# Nanobody variants against a bacterial pyrophosphokinase

## The target

The target is 2-amino-4-hydroxy-6-hydroxymethyldihydropteridine pyrophosphokinase from Pseudomonadota, an enzyme of folate biosynthesis; the sequence used may be one domain of it. The binder is a nanobody of 112 residues. Every structure and every outcome on this page is computed, not measured, so whether any of these designs really binds is unknown.

Target sequence: MSPPQSGYLLGIGSNINPVKNIGSIISLLLDHYPQLTLSRVLKIPPIGMNSQHDFLNVVVFIETNSSEADLKMICNAIEVQLGRDRNDPDRKHKDRPADLDILTKAQFPDDLDRPTNSITDEYFLYPLLEEIAAFLSGNSFSLTQTGVEITSDSLTFGQTATTINRDTGSSNKRII

Starting nanobody, the first parent sequence: EVQLVESGGGLVQAGGSLRLSCVASGITFSLQIAAWYRQPPGNERDWVATISPRTAEYADSVKGRFTVSRDNAKNTLYLQMNSLEPEDTATYYCWDMDAAIWGQGTLVTVSS

Computed backbone of the complex, before any changes:
Amino acid sequence: MSPPQSGYLLGIGSNINPVKNIGSIISLLLDHYPQLTLSRVLKIPPIGMNSQHDFLNVVVFIETNSSEADLKMICNAIEVQLGRDRNDPDRKHKDRPADLDILTKAQFPDDLDRPTNSITDEYFLYPLLEEIAAFLSGNSFSLTQTGVEITSDSLTFGQTATTINRDTGSSNKRII
Amino acid sequence: EVQLVESGGGLVQAGGSLRLSCVASGITFSLQIAAWYRQPPGNERDWVATISPRTAEYADSVKGRFTVSRDNAKNTLYLQMNSLEPEDTATYYCWDMDAAIWGQGTLVTVSS
């Protein structure tokens, strides 16, 4: 087992062209961070909003020494690039092409047993948080729903938890 | 075969109560997340309530009137609906996150 990994857990969602937009979000994050660990991608009916479009949701761990403020700037820039609505208050109840939320700073395996409700109130992320914590700690995890396959560039992910590395000096990305 | 079967719907007068049940067969109900949704006649499906291992959440329109609960021994999800209003008229569906499946629905009609 490798040394402890410190970084941030992100909740990522989309209900507009979500297969394409989740793929785009991951590719854009890899432009800034050379390694991402991902949960599977789950399809979840809308909760607490006026929408008829199901979400795709994924949890991402980014191992980094970057500040939360720097990460937040990058997350906001990705949301803008993928077509976030302007700051219209009525539009917050509308569909979203990209929704990136920094959930918490975390360290693995130390945070393996951290209660998910201490990380977020978004309970639809709880299975994904448990999966990524188990994956990062070398533990088993099971969930009956198979993840949604996402293909973007040469990158394929979403069916299971995985670690993705940016290939230095090329546009190709690898799954470990 | 994995199924969720809702029951307990019917005709009830405004101000009345109903208890809906959702029984899973072919699986044990998810240990993590299950939910109730409803579809009013001629309208889209709306979220009603979600239960997770440690908490329950409710749509604003049903807070204080509806309670979601689970009985693991009976493999059953419940929705207790009190102080029913005509606006609660809908087909009610349960959903299980782990299996990603829906039930067939049970109709609730609230007369004024």

Residue numbers simply count along each chain as shown, so the nanobody numbers do not follow an antibody numbering scheme.

## The site and the starting interface

The site combines a helical stretch of the target (Y123, F124, Y126, P127, E130) with a strand end (K43, I44) and two loop regions, one running from P45 to Q52 and the other from L143 to Q145. Much of it is hydrophobic or aromatic, with polar groups around the edges.

In the starting model, the binder's CDR2 sits over target Y123, where binder T50 makes a hydrogen bond and binder E57 lies against the ring. In CDR3, binder M97 fills a greasy patch formed by I44, F124 and P127, while binder D98 bonds with T144 and Q145. Binder W95 covers P45. Framework residues Y37, E44, W47 and W102 line the P45 to Q52 side.

## CDR2 over Y123

The first variant carries one replacement, S52Y, in the middle of CDR2. Predicted affinity decreases sharply, and the parent sequence stays as it is. Binder S52 only grazes target Y123, and with tyrosine in its place the model finds no placement it can trust. A likely reason is size: a bulky ring replaces a very small side chain close to Y123.

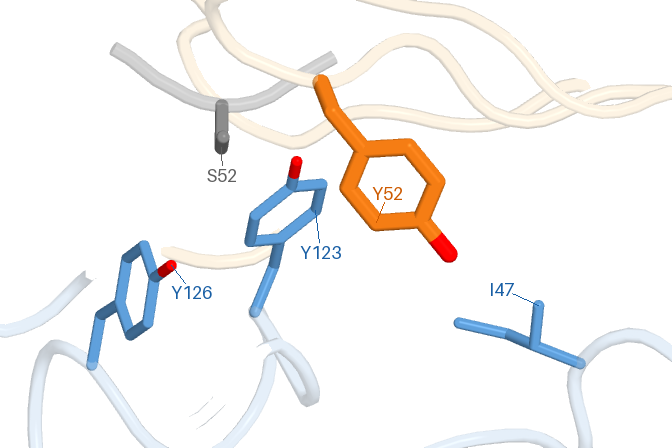
Close-up of S52Y, with the old side chain in gray, the new one in orange and target residues I47, Y123 and Y126 in blue. The close-ups each come from a single predicted structure, whose polar contacts are dashed; some don't hold up in repeat predictions, and the text doesn't count them.

The next variant joins two CDR2 replacements, T50R + R54E. It comes out far behind in the prediction, so neither is kept. Binder T50 both bonds to and packs against target Y123, while binder R54 makes only a glancing contact with N117. The variant has no reliable pose. Arginine is much larger than threonine and charged, which probably suits the spot over Y123 poorly, but the pair cannot show which replacement does the harm.

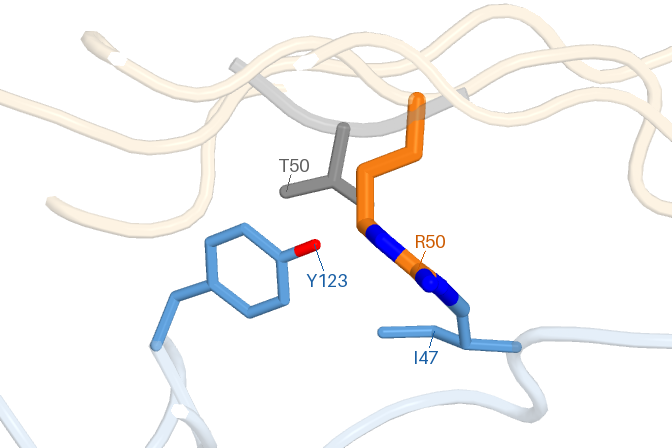
Close-up of T50R beside target residues I47 and Y123.

## The CDR3 tip beside T144

Here a single replacement, A99G, trims a methyl group from CDR3. The variant comes out behind in the prediction, and the parent sequence is unchanged. Binder A99 has only marginal contact with target T144, and the glycine version lacks a dependable pose. So small a contact does not explain the loss; glycine's extra backbone flexibility is one possible cause.

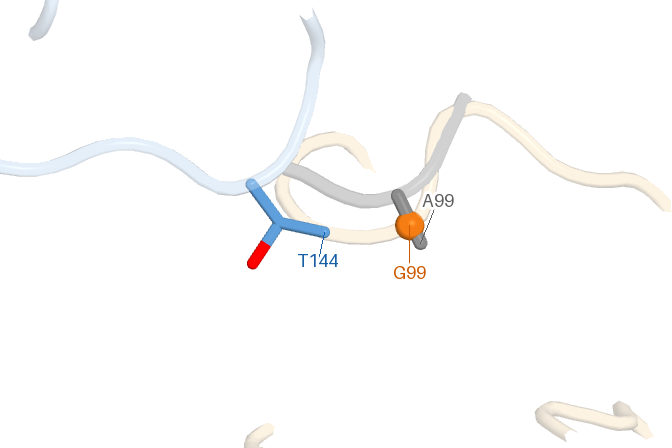
Close-up of A99G beside target residue T144, with the variant laid onto the earlier design's pose.

## CDR2 from N117 to Y123

R54S is tried alone, exchanging a long, positively charged side chain for a short, neutral one. Predicted affinity increases, and S54 enters the parent sequence. Binder R54 has just a slight contact with target N117, and S54 has no lasting contact at all. The contacts therefore do not account for the gain, though they do suggest that the arginine contributes little here.

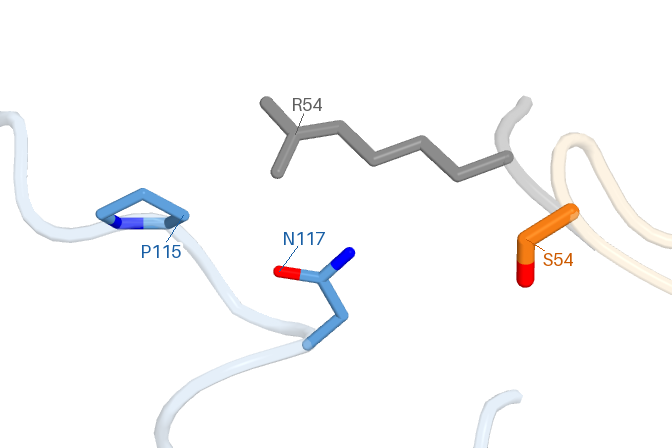
Close-up of R54S beside target residues P115 and N117.

The following variant pairs E57W in CDR2 with A99L in CDR3. It comes out behind in the prediction and is dropped. In the parent, binder E57 hydrogen-bonds to target Y123 as well as packing on it. W57 keeps the packing but not the bond, L99 gains contact with T144, and the whole pose shifts. The lost bond may outweigh the added hydrophobic surface, but the two replacements are not separated.

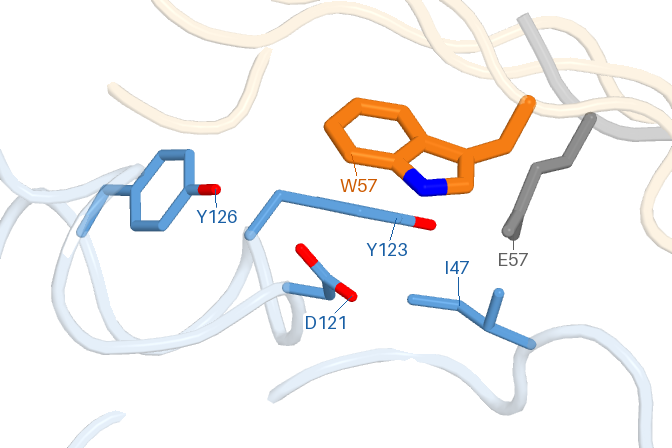
Close-up of E57W beside target residues I47, D121, Y123 and Y126.

## CDR3 along the L143 to Q145 loop

D98T is a single replacement that removes a negative charge from CDR3. Predicted affinity decreases, leaving the parent sequence in place. Binder D98 packs on target L143, hydrogen-bonds to T144 and shares a backbone-to-backbone bond with Q145. T98 retains only a faint touch on L143. The loss of both bonds, with no new contact in return, probably explains the result.

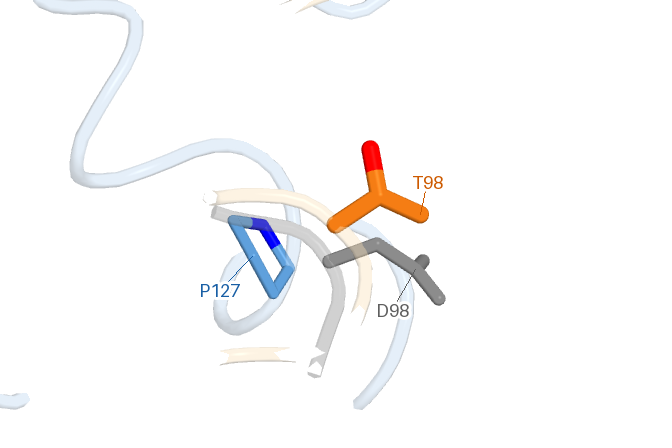
Close-up of D98T beside target residue P127, with the old binder laid onto the new pose.

E57D + A99H again spans CDR2 and CDR3. This variant comes out behind in the prediction, and the parent sequence stands. Aspartate keeps the charge of glutamate but is shorter, and D57 merely brushes target Y123, with no hydrogen bond. H99 does no more than A99 did. Elsewhere, binder M97 moves onto Y123 and off I44, and D98 loses its bonds to T144 and Q145. The shorter reach at 57 is a plausible cause, though A99H may contribute.

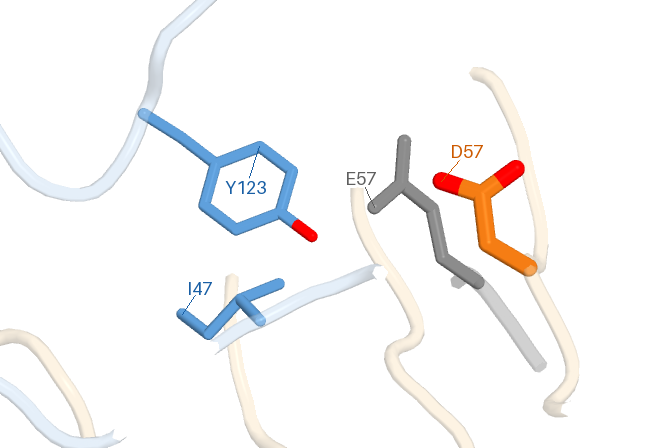
Close-up of E57D beside target residues I47 and Y123.

W95F + D98Q changes two CDR3 residues together. Predicted affinity decreases sharply, and neither replacement is carried forward. Binder W95 covers target I44 and P45, while D98 holds its bonds to T144 and Q145; the variant yields no pose worth trusting. Phenylalanine offers a smaller surface than tryptophan, and glutamine lacks aspartate's charge. Either change could matter, and the pair does not tell them apart.

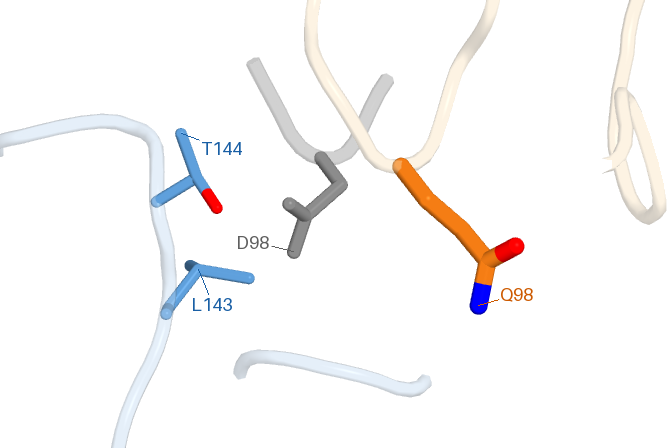
Close-up of D98Q beside target residues L143 and T144.

In the next variant, S52A in CDR2 accompanies D98Y in CDR3. It comes out ahead in the prediction, and both replacements join the parent sequence. A52 packs on target Y123 just as S52 does. Y98 gives up the bonds to T144 and Q145 but packs on P127, E130 and L143 and hydrogen-bonds to E130; the backbone bond from binder M97 to Q145 also disappears. Tyrosine's large aromatic surface, with a polar group that can bond, seems to suit this mixed patch, although the share due to S52A is unknown.

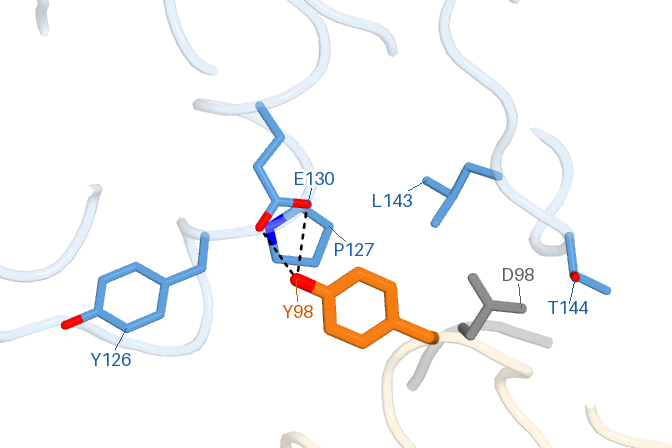
Close-up of D98Y beside target residues Y126, P127, E130, L143 and T144.

## CDR2 and CDR3 around Y123 and F124

E57I stands alone, putting a greasy side chain where the parent has a charged one. This variant falls far behind in the prediction, and E57 remains. I57 has only weak contact with target I47 and Y123, and the hydrogen bond to Y123 is gone. Isoleucine's side chain cannot form such a bond, which probably accounts for much of the loss.

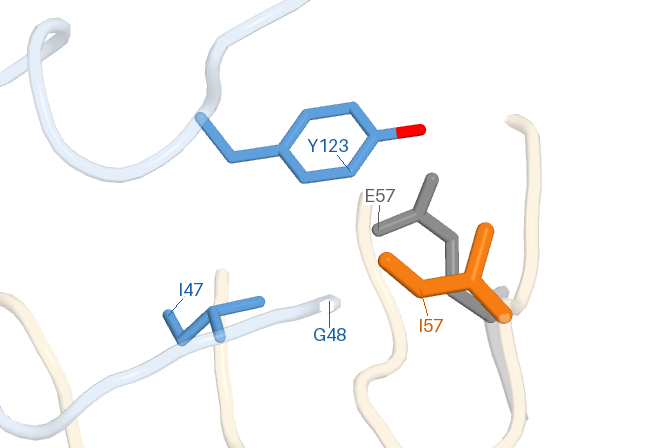
Close-up of E57I beside target residues I47, G48 and Y123.

A52D + M97S places a charge in CDR2 and a small polar residue in CDR3. Predicted affinity decreases sharply, and the parent sequence is kept. Binder A52 packs on target Y123, and M97 fills the patch of I44, F124 and P127. With both replaced, no convincing pose emerges. Serine is probably too small and too polar for that patch, but the charge at 52 may be as much to blame.

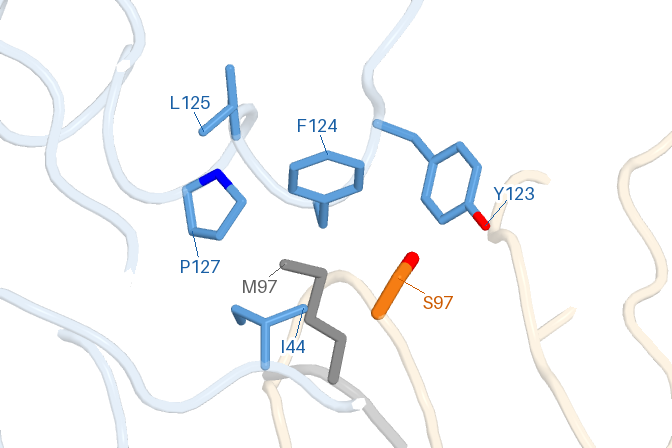
Close-up of M97S beside target residues I44, Y123, F124, L125 and P127.

P53L + E57G alters two CDR2 positions. The variant comes out far behind in the prediction and goes no further. L53 gains contact with target N117 and Y126, where P53 has no steady partner. G57, however, loses both the packing and the hydrogen bond to Y123. Glycine has no side chain to supply either, and the new contacts at 53 evidently do not make up for it.

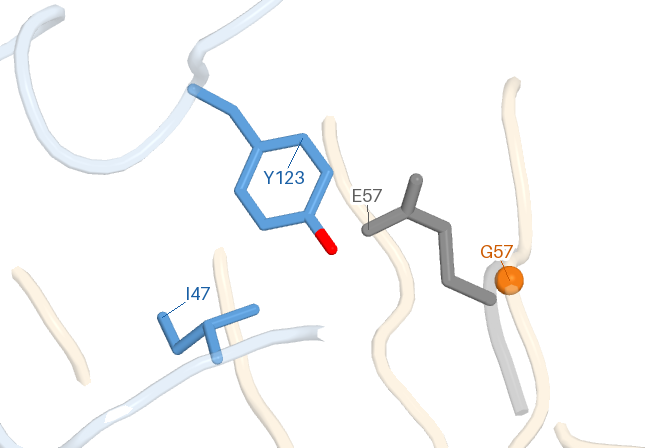
Close-up of E57G beside target residues I47 and Y123.

T55K + M97L combines a longer, positively charged residue in CDR2 with a change between two hydrophobic residues in CDR3. Predicted affinity increases, and both become part of the parent sequence. K55 still packs on target Y123, as T55 does. L97 stays on F124 and P127 but loses contact with I44. Leucine preserves the hydrophobic character this patch appears to need, yet the contacts do not show why the pair improves on its parent.

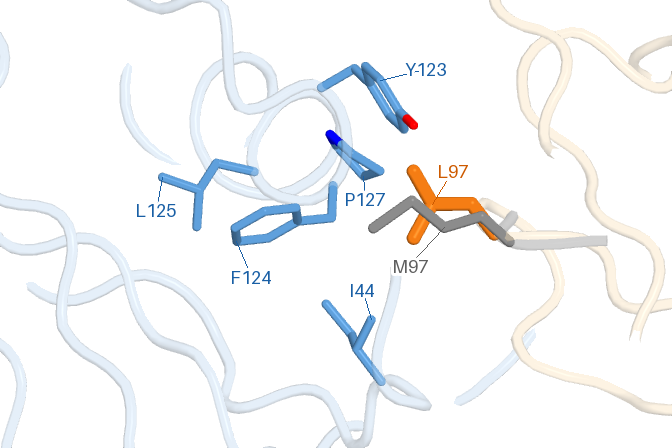
Close-up of M97L beside target residues I44, Y123, F124, L125 and P127.

## CDR1 and the Q145 edge

T28I + A100G joins a CDR1 replacement to one near the end of CDR3. The variant comes out ahead in the prediction, and both replacements are retained. Neither T28 nor I28 has a steady contact with the target. G100 touches target Q145 less than A100 does, but the backbones of binder L97 and Y98 now each bond to Q145. The smaller glycine may let the loop settle closer, though T28I could also play a part.

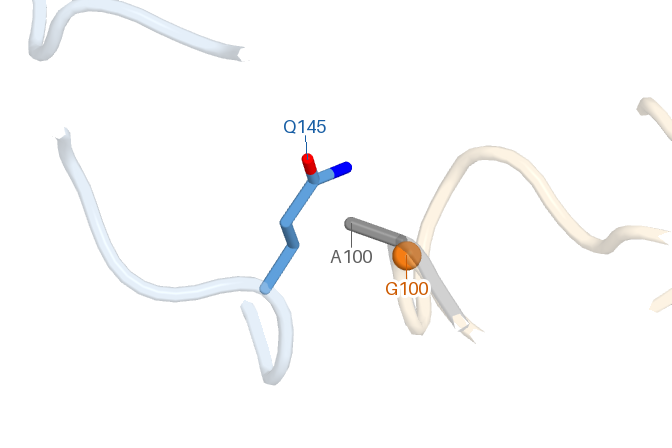
Close-up of A100G beside target residue Q145.

## CDR2 and the I44 to P45 corner

T50L + W95Y touches CDR2 and CDR3 at once. Predicted affinity decreases sharply, and the parent sequence holds. L50 still packs on target Y123, as T50 does. Y95 stays on P45 but loses I44, and the backbone bond between binder Y98 and Q145 is lost. Tyrosine's smaller surface probably covers this corner less well than tryptophan's, but T50L cannot be cleared of blame.

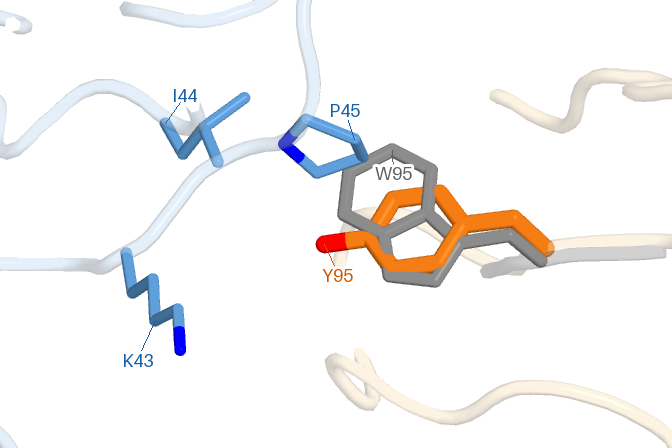
Close-up of W95Y beside target residues K43, I44 and P45.

## The final design

The best design overall is the parent sequence that includes T28I + A100G. It differs from the starting nanobody by T28I, S52A, R54S, T55K, M97L, D98Y and A100G, and its predicted affinity is far higher. The model places its interface with confidence.

Final nanobody sequence: EVQLVESGGGLVQAGGSLRLSCVASGIIFSLQIAAWYRQPPGNERDWVATIAPSKAEYADSVKGRFTVSRDNAKNTLYLQMNSLEPEDTATYYCWDLYAGIWGQGTLVTVSS

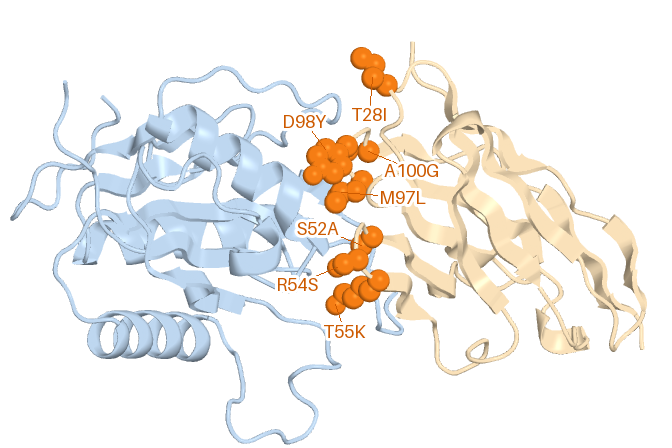
The whole final complex, with the target in pale blue, the binder in pale orange and the side chains that differ from the start as orange spheres.

## What this target wants from a binder

The predictions favor a CDR2 that sits closely over target Y123. Glutamate at binder position 57 is the clearest requirement: it both packs and hydrogen-bonds, and tryptophan, aspartate, isoleucine and glycine all come out behind, isoleucine on its own. Position 52 favors something small, since tyrosine alone fares badly; aspartate also does, but only in a pair. Threonine at 50 looks worth keeping, although arginine and leucine were each tried alongside another change. Serine is favored over arginine at 54, for reasons the contacts do not reveal.

In CDR3, position 97 appears to want a hydrophobic side chain against F124 and P127, and position 95 a tryptophan over I44 and P45. Tyrosine at 98 is favored for its reach to P127, E130 and L143, while threonine there loses contacts and gains none. Alanine at 99 is best left alone, as even glycine costs predicted affinity.

The benefits of K55, G100 and I28 are less certain, because each arrived with a partner. What the predictions advise against is bulk at 52, loss of the bond from 57 to Y123, and small polar residues facing the hydrophobic patch, the last of these seen only in a paired change.